The target was a GNAT-family acetyltransferase from Clostridium, possibly just one domain of it. The site spanned a strand near its N-terminus, neighbouring loops and a helix rich in basic residues and histidines.

Target sequence: MRNIRILYVCTEDEIKKVEDIATNVWNEHYISIIEKEQIEYMVSKFQSRDAIKRQIKNDGYKYCILNFKGSNVGYIAFKKEGNQIYLSKLYVEKEYRNNGIAEIAIKHLLHICDRDGLEKIWLNVNKKNCKSIEIYEKMGFVKTAEKVTNIGSGYIMDDYIMEKAV

Starting design, a 77-residue minibinder: QEYPSEDYDEPFQLVQEIFMFADMSLLKSVLKVFKKFSPEEQEQAIKELEEQIEKKGLVSENLKKVLKELKKIRKKQ

The two are predicted to dock like this:
Amino acid sequence: MRNIRILYVCTEDEIKKVEDIATNVWNEHYISIIEKEQIEYMVSKFQSRDAIKRQIKNDGYKYCILNFKGSNVGYIAFKKEGNQIYLSKLYVEKEYRNNGIAEIAIKHLLHICDRDGLEKIWLNVNKKNCKSIEIYEKMGFVKTAEKVTNIGSGYIMDDYIMEKAV
Amino acid sequence: QEYPSEDYDEPFQLVQEIFMFADMSLLKSVLKVFKKFSPEEQEQAIKELEEQIEKKGLVSENLKKVLKELKKIRKKQ
């Protein structure tokens, strides 16, 4: 029997736990998609403790740690935008994938949408991330646009925009 | 490849919802869910909420009101 807990992040200790998870999963997740130097740049710029703290305090993001049977195995970051949710980050450690954890995290966001009368969830996903795209499609997300983002220092991300209506 | 059976810790998740989204619009639905818990689950939820408040140090008037109402329900049972 599997126990999944979604813990909202508020404290410095919890932010540090997210930073540790992000370092591991970003290096594993993107190693076949972008260069290691770009991964390091993105982790330092977007997923450091200071960056996460700023996102929570200033930019309206909620971060959650995904806990599976007592282990912190992933995280989610999202933000309410008017009548929709922007899903900014959803990551699960490689060893814990295929346990339904990502699906449960999305169901939690759908619960928030139902509770608050929100109309959709949207996200961007790298076009080369075929596994995540397949999972999102199985959960009812559809590709609605494409976006190239300049993330600084000459690096880009080439993404699909995907949406799930509620 | 089957999606695994979910086993949410329902008292824990209710506490997380209370802690992060406590406002007056949620009070009725929170109490309705809480009343369906067993006595042991109700005690777990109250204990967990008190522990989260102490650990995280965030106390709002809405959060205080929700905690008070949960304790009131437990006291009457």

All structures and outcomes here came from computation, and none was measured experimentally.

The first mutant had histidine in place of both Tyr3 and Phe12 of the binder. Tyr3 had rested against target Gly100, Glu103, Ile104 and Lys107, and Phe12 against target Arg5 and Leu7. Predicted binding was weaker. The complex could not be modelled reliably, so lost aromatic packing was only a possible explanation.

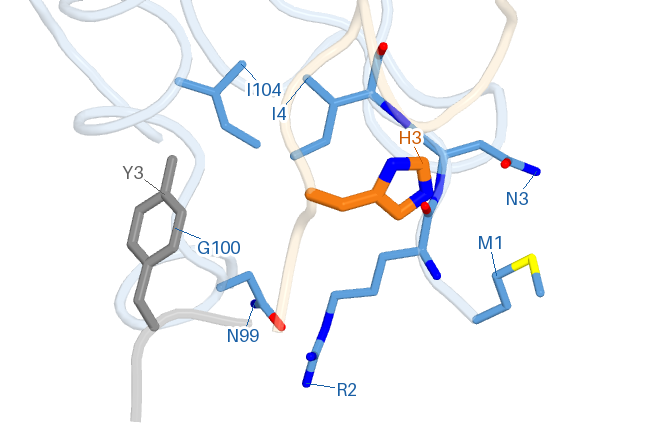
Histidine (orange) in place of Tyr3 (gray), with target residues including Gly100 and Ile104 in blue. The close-ups each come from a single predicted structure, whose polar contacts are dashed; the text goes by what most predictions agree on, which may be fewer bonds.

Serine in place of Gln1 changed a loop residue with no lasting target contact. Predicted binding stayed about the same. The serine found no partner either, which probably explained the indifference.

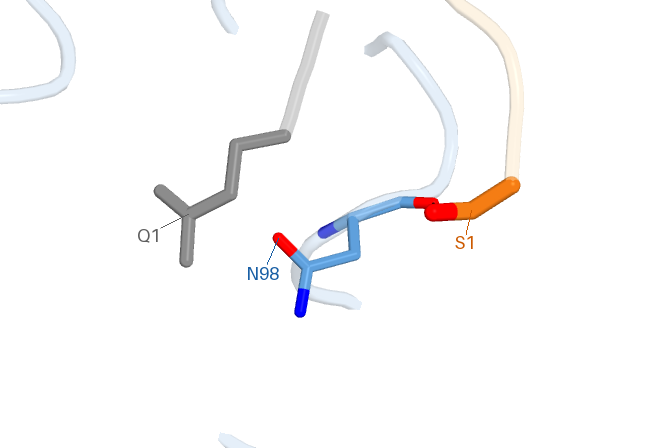
Serine in place of Gln1, with target Asn98.

Next came tyrosine in place of Phe12, over target Arg5 and Leu7, and aspartate in place of Phe21, a loop residue lying against target Tyr8 and Arg115. There was little change in predicted binding. Tyrosine kept the same packing while aspartate made no steady contact, suggesting that Phe21 was dispensable here.

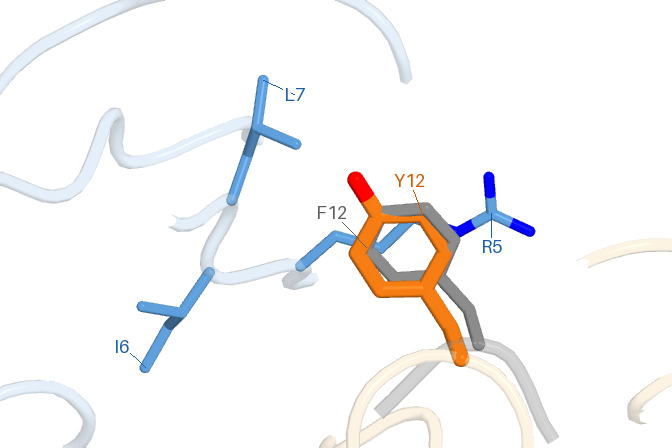
Tyrosine in place of Phe12, with target Arg5, Ile6 and Leu7.

Another mutant combined histidine in place of Tyr3 and Phe21 with methionine in place of Phe12 and Leu58. The three aromatics had covered the target's strand and helix, while Leu58 lay outside the interface. Binding was predicted to weaken, and no dependable pose emerged. Both mutants that changed Tyr3 and Phe12 together had thus lost ground, though neither isolated the cause.

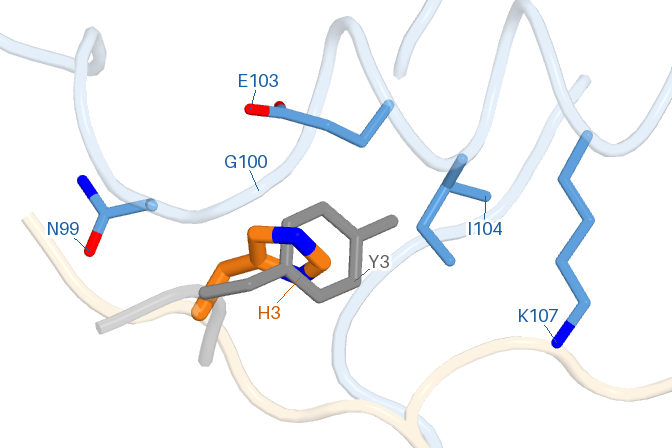
Histidine in place of Tyr3, with target Gly100, Glu103, Ile104 and Lys107.

Glycine in place of Met20, which had packed against target Tyr8 and Cys10, came with leucine in place of Pro4, threonine in place of Glu10 and glutamate in place of Gln44. Of those three, only Gln44 had grazed the target, at Arg5. Predicted binding was essentially unchanged. The Gly20 backbone hydrogen-bonded to target Lys62 and Leu4 met target Ile104, but binder Asp9 lost its salt bridge to target Arg5, so gains and losses may have cancelled.

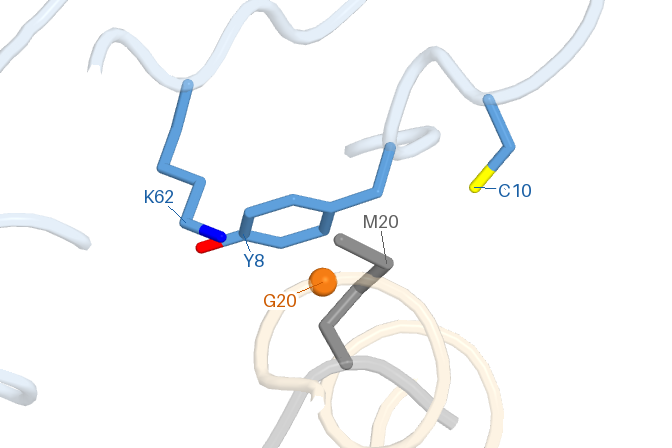
Glycine in place of Met20, with target Tyr8, Cys10 and Lys62.

Still on the starting design, glycine in place of Met20 was paired with asparagine in place of Ala22, a loop residue without a steady partner. Predicted binding was much stronger, and this became the running best. Gly20 again bonded to target Lys62, while binder Glu17 gained target His108 and binder Phe21 gained target Phe78 and Ile112. Removing a side chain at the end of the first helix may have let the binder settle closer. However, glycine had brought no net gain in the previous mutant and Asn22 made no steady contact here, so neither earned sole credit.

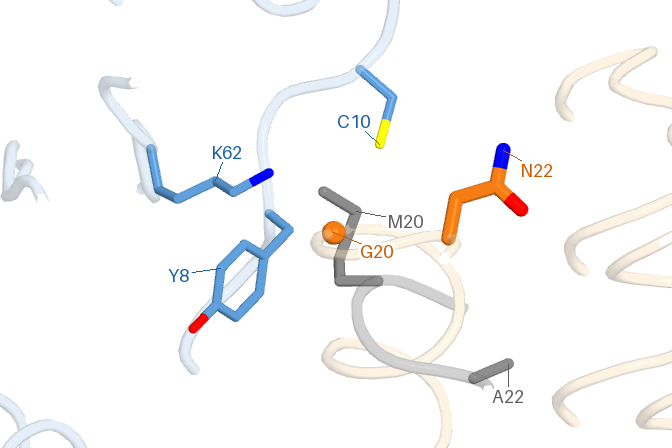
Glycine in place of Met20 and asparagine in place of Ala22, with target Tyr8, Cys10 and Lys62.

In the binder's second helix, glutamate went in place of Leu26, which had leaned on target Arg115. This strengthened predicted binding and was carried forward. Glu26 formed a salt bridge with target Lys62, and an acid probably suited these basic surroundings better than leucine. Binder Phe19 also picked up target Cys10.

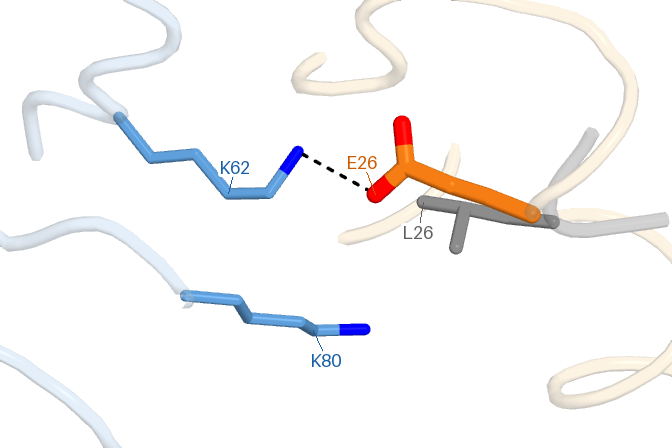
Glutamate in place of Leu26, with target Lys62 and Lys80.

The next mutant had arginine in place of Pro4, methionine in place of Leu14, lysine in place of Glu17 and isoleucine in place of Val33. Glu17 had contacted target Tyr8 and His108 and formed a salt bridge with target Arg115. Val33 and, lightly, Leu14 had touched that same arginine, while Pro4 had brushed target Lys107. Predicted binding was far weaker, with no trustworthy pose. The charge reversal facing Arg115 was the natural suspect.

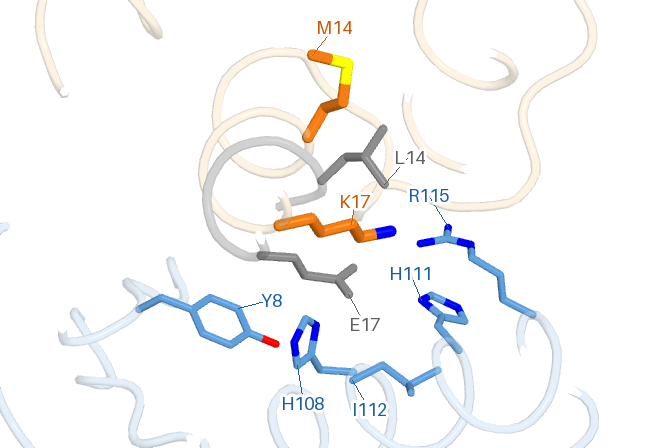
Lysine in place of Glu17 and methionine in place of Leu14, with target Tyr8, His108 and Arg115.

Leucine in place of Pro4, at the edge of target Lys107, was then tried alone. The mutant was predicted to bind more weakly. Leucine only skimmed target Ile104 and Lys107. Meanwhile, binder Ser29 lost a hydrogen bond to target Arg115 and binder Glu26 approached the like-charged target Asp116, costs that such light contact may not have repaid.

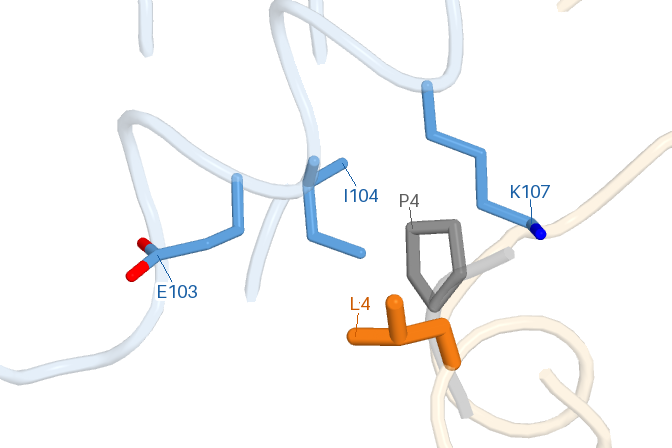
Leucine in place of Pro4, with target Glu103, Ile104 and Lys107.

Valine in place of Glu10 and methionine in place of Phe21 altered residues that by now just reached target His111 and Lys62, respectively. Predicted binding came out weaker. Neither new side chain held a contact. The effect may have been indirect, since binder Glu17 left target Tyr8 and the Ser29 hydrogen bond vanished again, although other contacts formed.

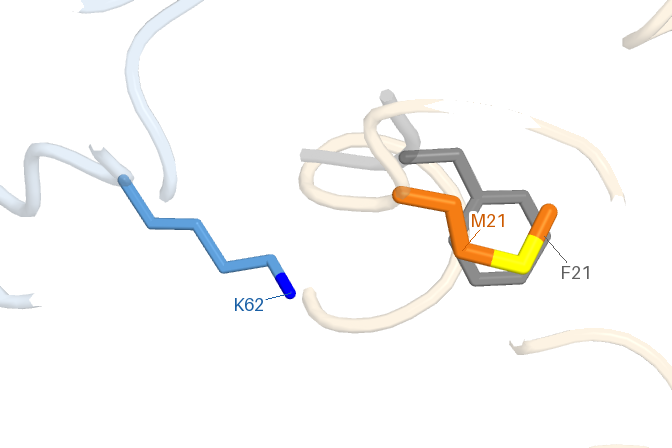
Methionine in place of Phe21, with target Lys62.

Arginine in place of Glu17 was a single replacement at the first-helix position facing target Tyr8, His108 and Arg115. It made predicted binding much weaker, and the binder could not be placed with confidence. Trading a salt bridge for repulsion from Arg115 would explain both this and the earlier lysine mutant.

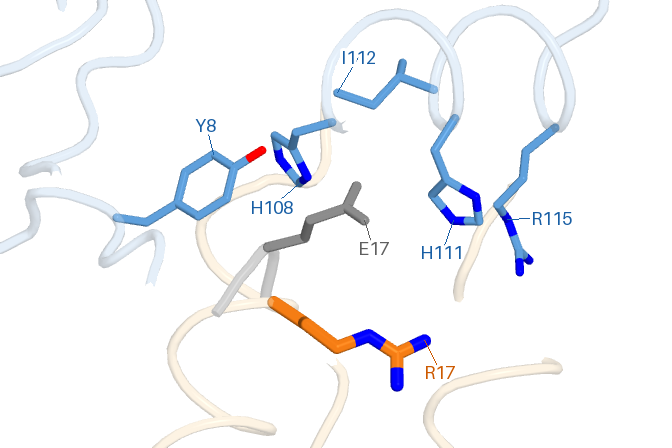
Arginine in place of Glu17, with target Tyr8, His108 and Arg115.

Then came isoleucine in place of Gly20, leucine in place of Glu26, lysine in place of Val33 and asparagine in place of Val59. Gly20 and Glu26 had held target Lys62, Val33 had rested on target Arg115, and Val59 had no regular partner. Binding was predicted to be far weaker. The binder shifted, with Ile20 against target Tyr8 and both links to Lys62 gone. Bulk at position 20 and a more positive second helix could each have contributed.

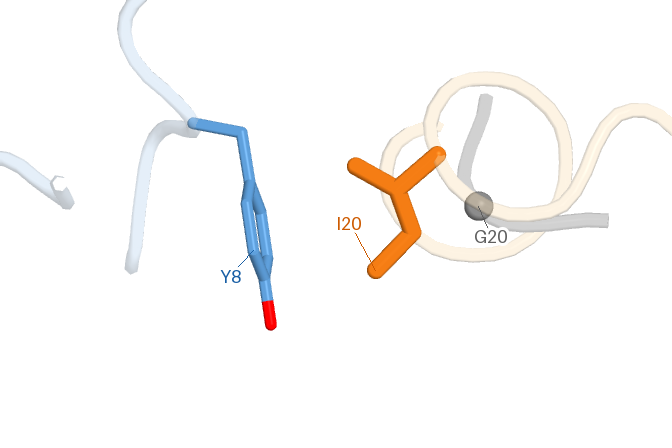
Isoleucine in place of Gly20, with target Tyr8.

Another mutant had serine in place of Gln1, leucine in place of Pro4, proline in place of Ser5 and asparagine in place of Val59. Only Pro4 and Ser5 had touched the target, both faintly at Lys107. Predicted binding grew stronger, and all four replacements entered the running best. The binder's N-terminal loop moved along the target helix, putting Leu4 on His111, Pro5 on Ile104, and Tyr3 on Leu110 and Asp114. Since Leu4 alone had been harmful, its value seemed to depend on its neighbours, perhaps on Pro5 shaping the loop.

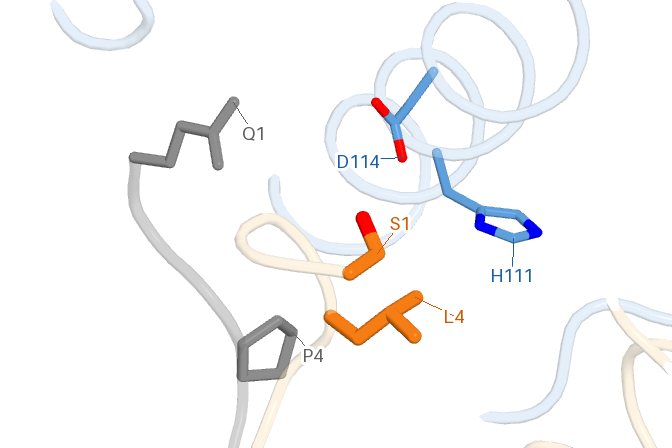
Leucine in place of Pro4 and serine in place of Gln1, with target His111 and Asp114.

Threonine in place of Gly20, the partner of target Lys62, was combined with proline in place of Lys56. From the third helix, that lysine had contacted target Cys10 and Thr11 and formed a salt bridge with target Glu14. Predicted binding weakened sharply. The binder changed position, Thr20 engaged target Tyr8, Lys80, Ile112 and Arg115, and Pro56 scarcely reached target Thr11. Crowding, the lost salt bridge and proline's strain on a helix were all plausible causes.

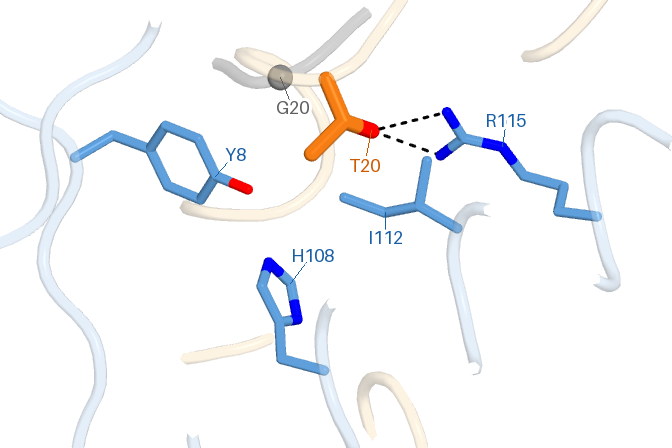
Threonine in place of Gly20, with target Tyr8, His108, Ile112 and Arg115.

Glutamine in place of Ser1, proline in place of Leu4 and alanine in place of Asn22 came with lysine in place of Val33. Ser1 had grazed target His111 and Asp114, Leu4 had covered His111, and Val33 had met target Arg115. Asn22 by now lay against target Gly60 and hydrogen-bonded to target Lys62 and the backbone of Tyr61. The prediction was much weaker binding. Most of these contacts disappeared, as did packing by binder Tyr3 and Pro5, so the damage was probably shared.

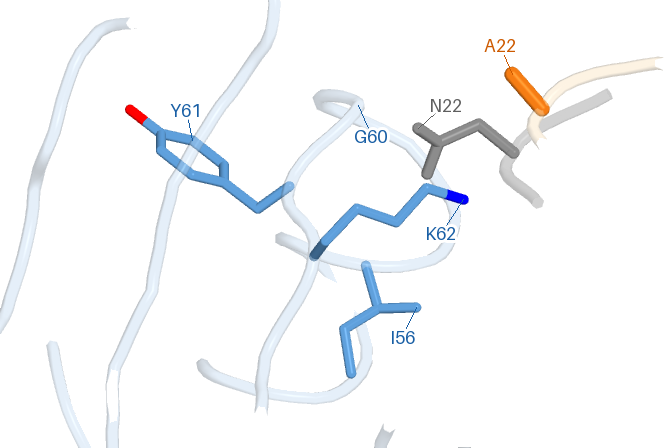
Alanine in place of Asn22, with target Gly60, Tyr61 and Lys62.

The best design overall therefore carried Ser1, Leu4, Pro5, Gly20, Asn22, Glu26 and Asn59. Its interface was modelled confidently, and its predicted binding was far stronger than the starting design's.

Final sequence: SEYLPEDYDEPFQLVQEIFGFNDMSELKSVLKVFKKFSPEEQEQAIKELEEQIEKKGLNSENLKKVLKELKKIRKKQ

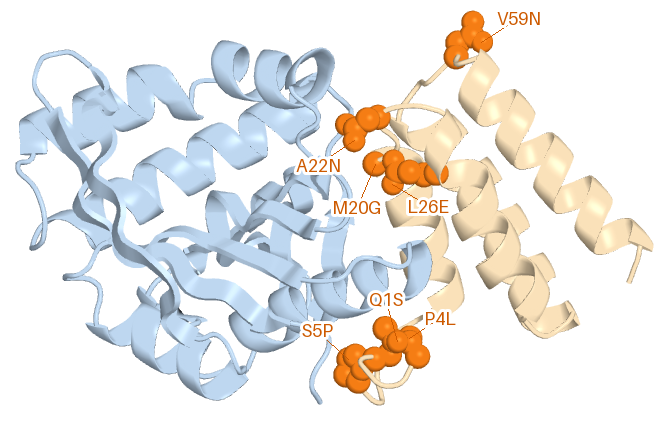
The final complex, with the target pale blue, the binder pale orange and side chains that differ from the start as orange spheres.

For this target, the predictions favored acids at binder positions 17 and 26, facing target Arg115 and Lys62. They favored glycine at 20 together with asparagine at 22, both hydrogen-bonding to that lysine, and a Tyr3, Leu4, Pro5 stretch packed along the target helix. The preferred design also kept an aromatic at 12, Gln13 and Gln16 bonded to the backbone of the target strand, valine at 33, and Lys56 paired with target Glu14. The clearest thing to avoid was a positive charge at 17. Branched residues at 20, lysine at 33 and proline at 56 also looked unfavorable, though each was seen only alongside other replacements.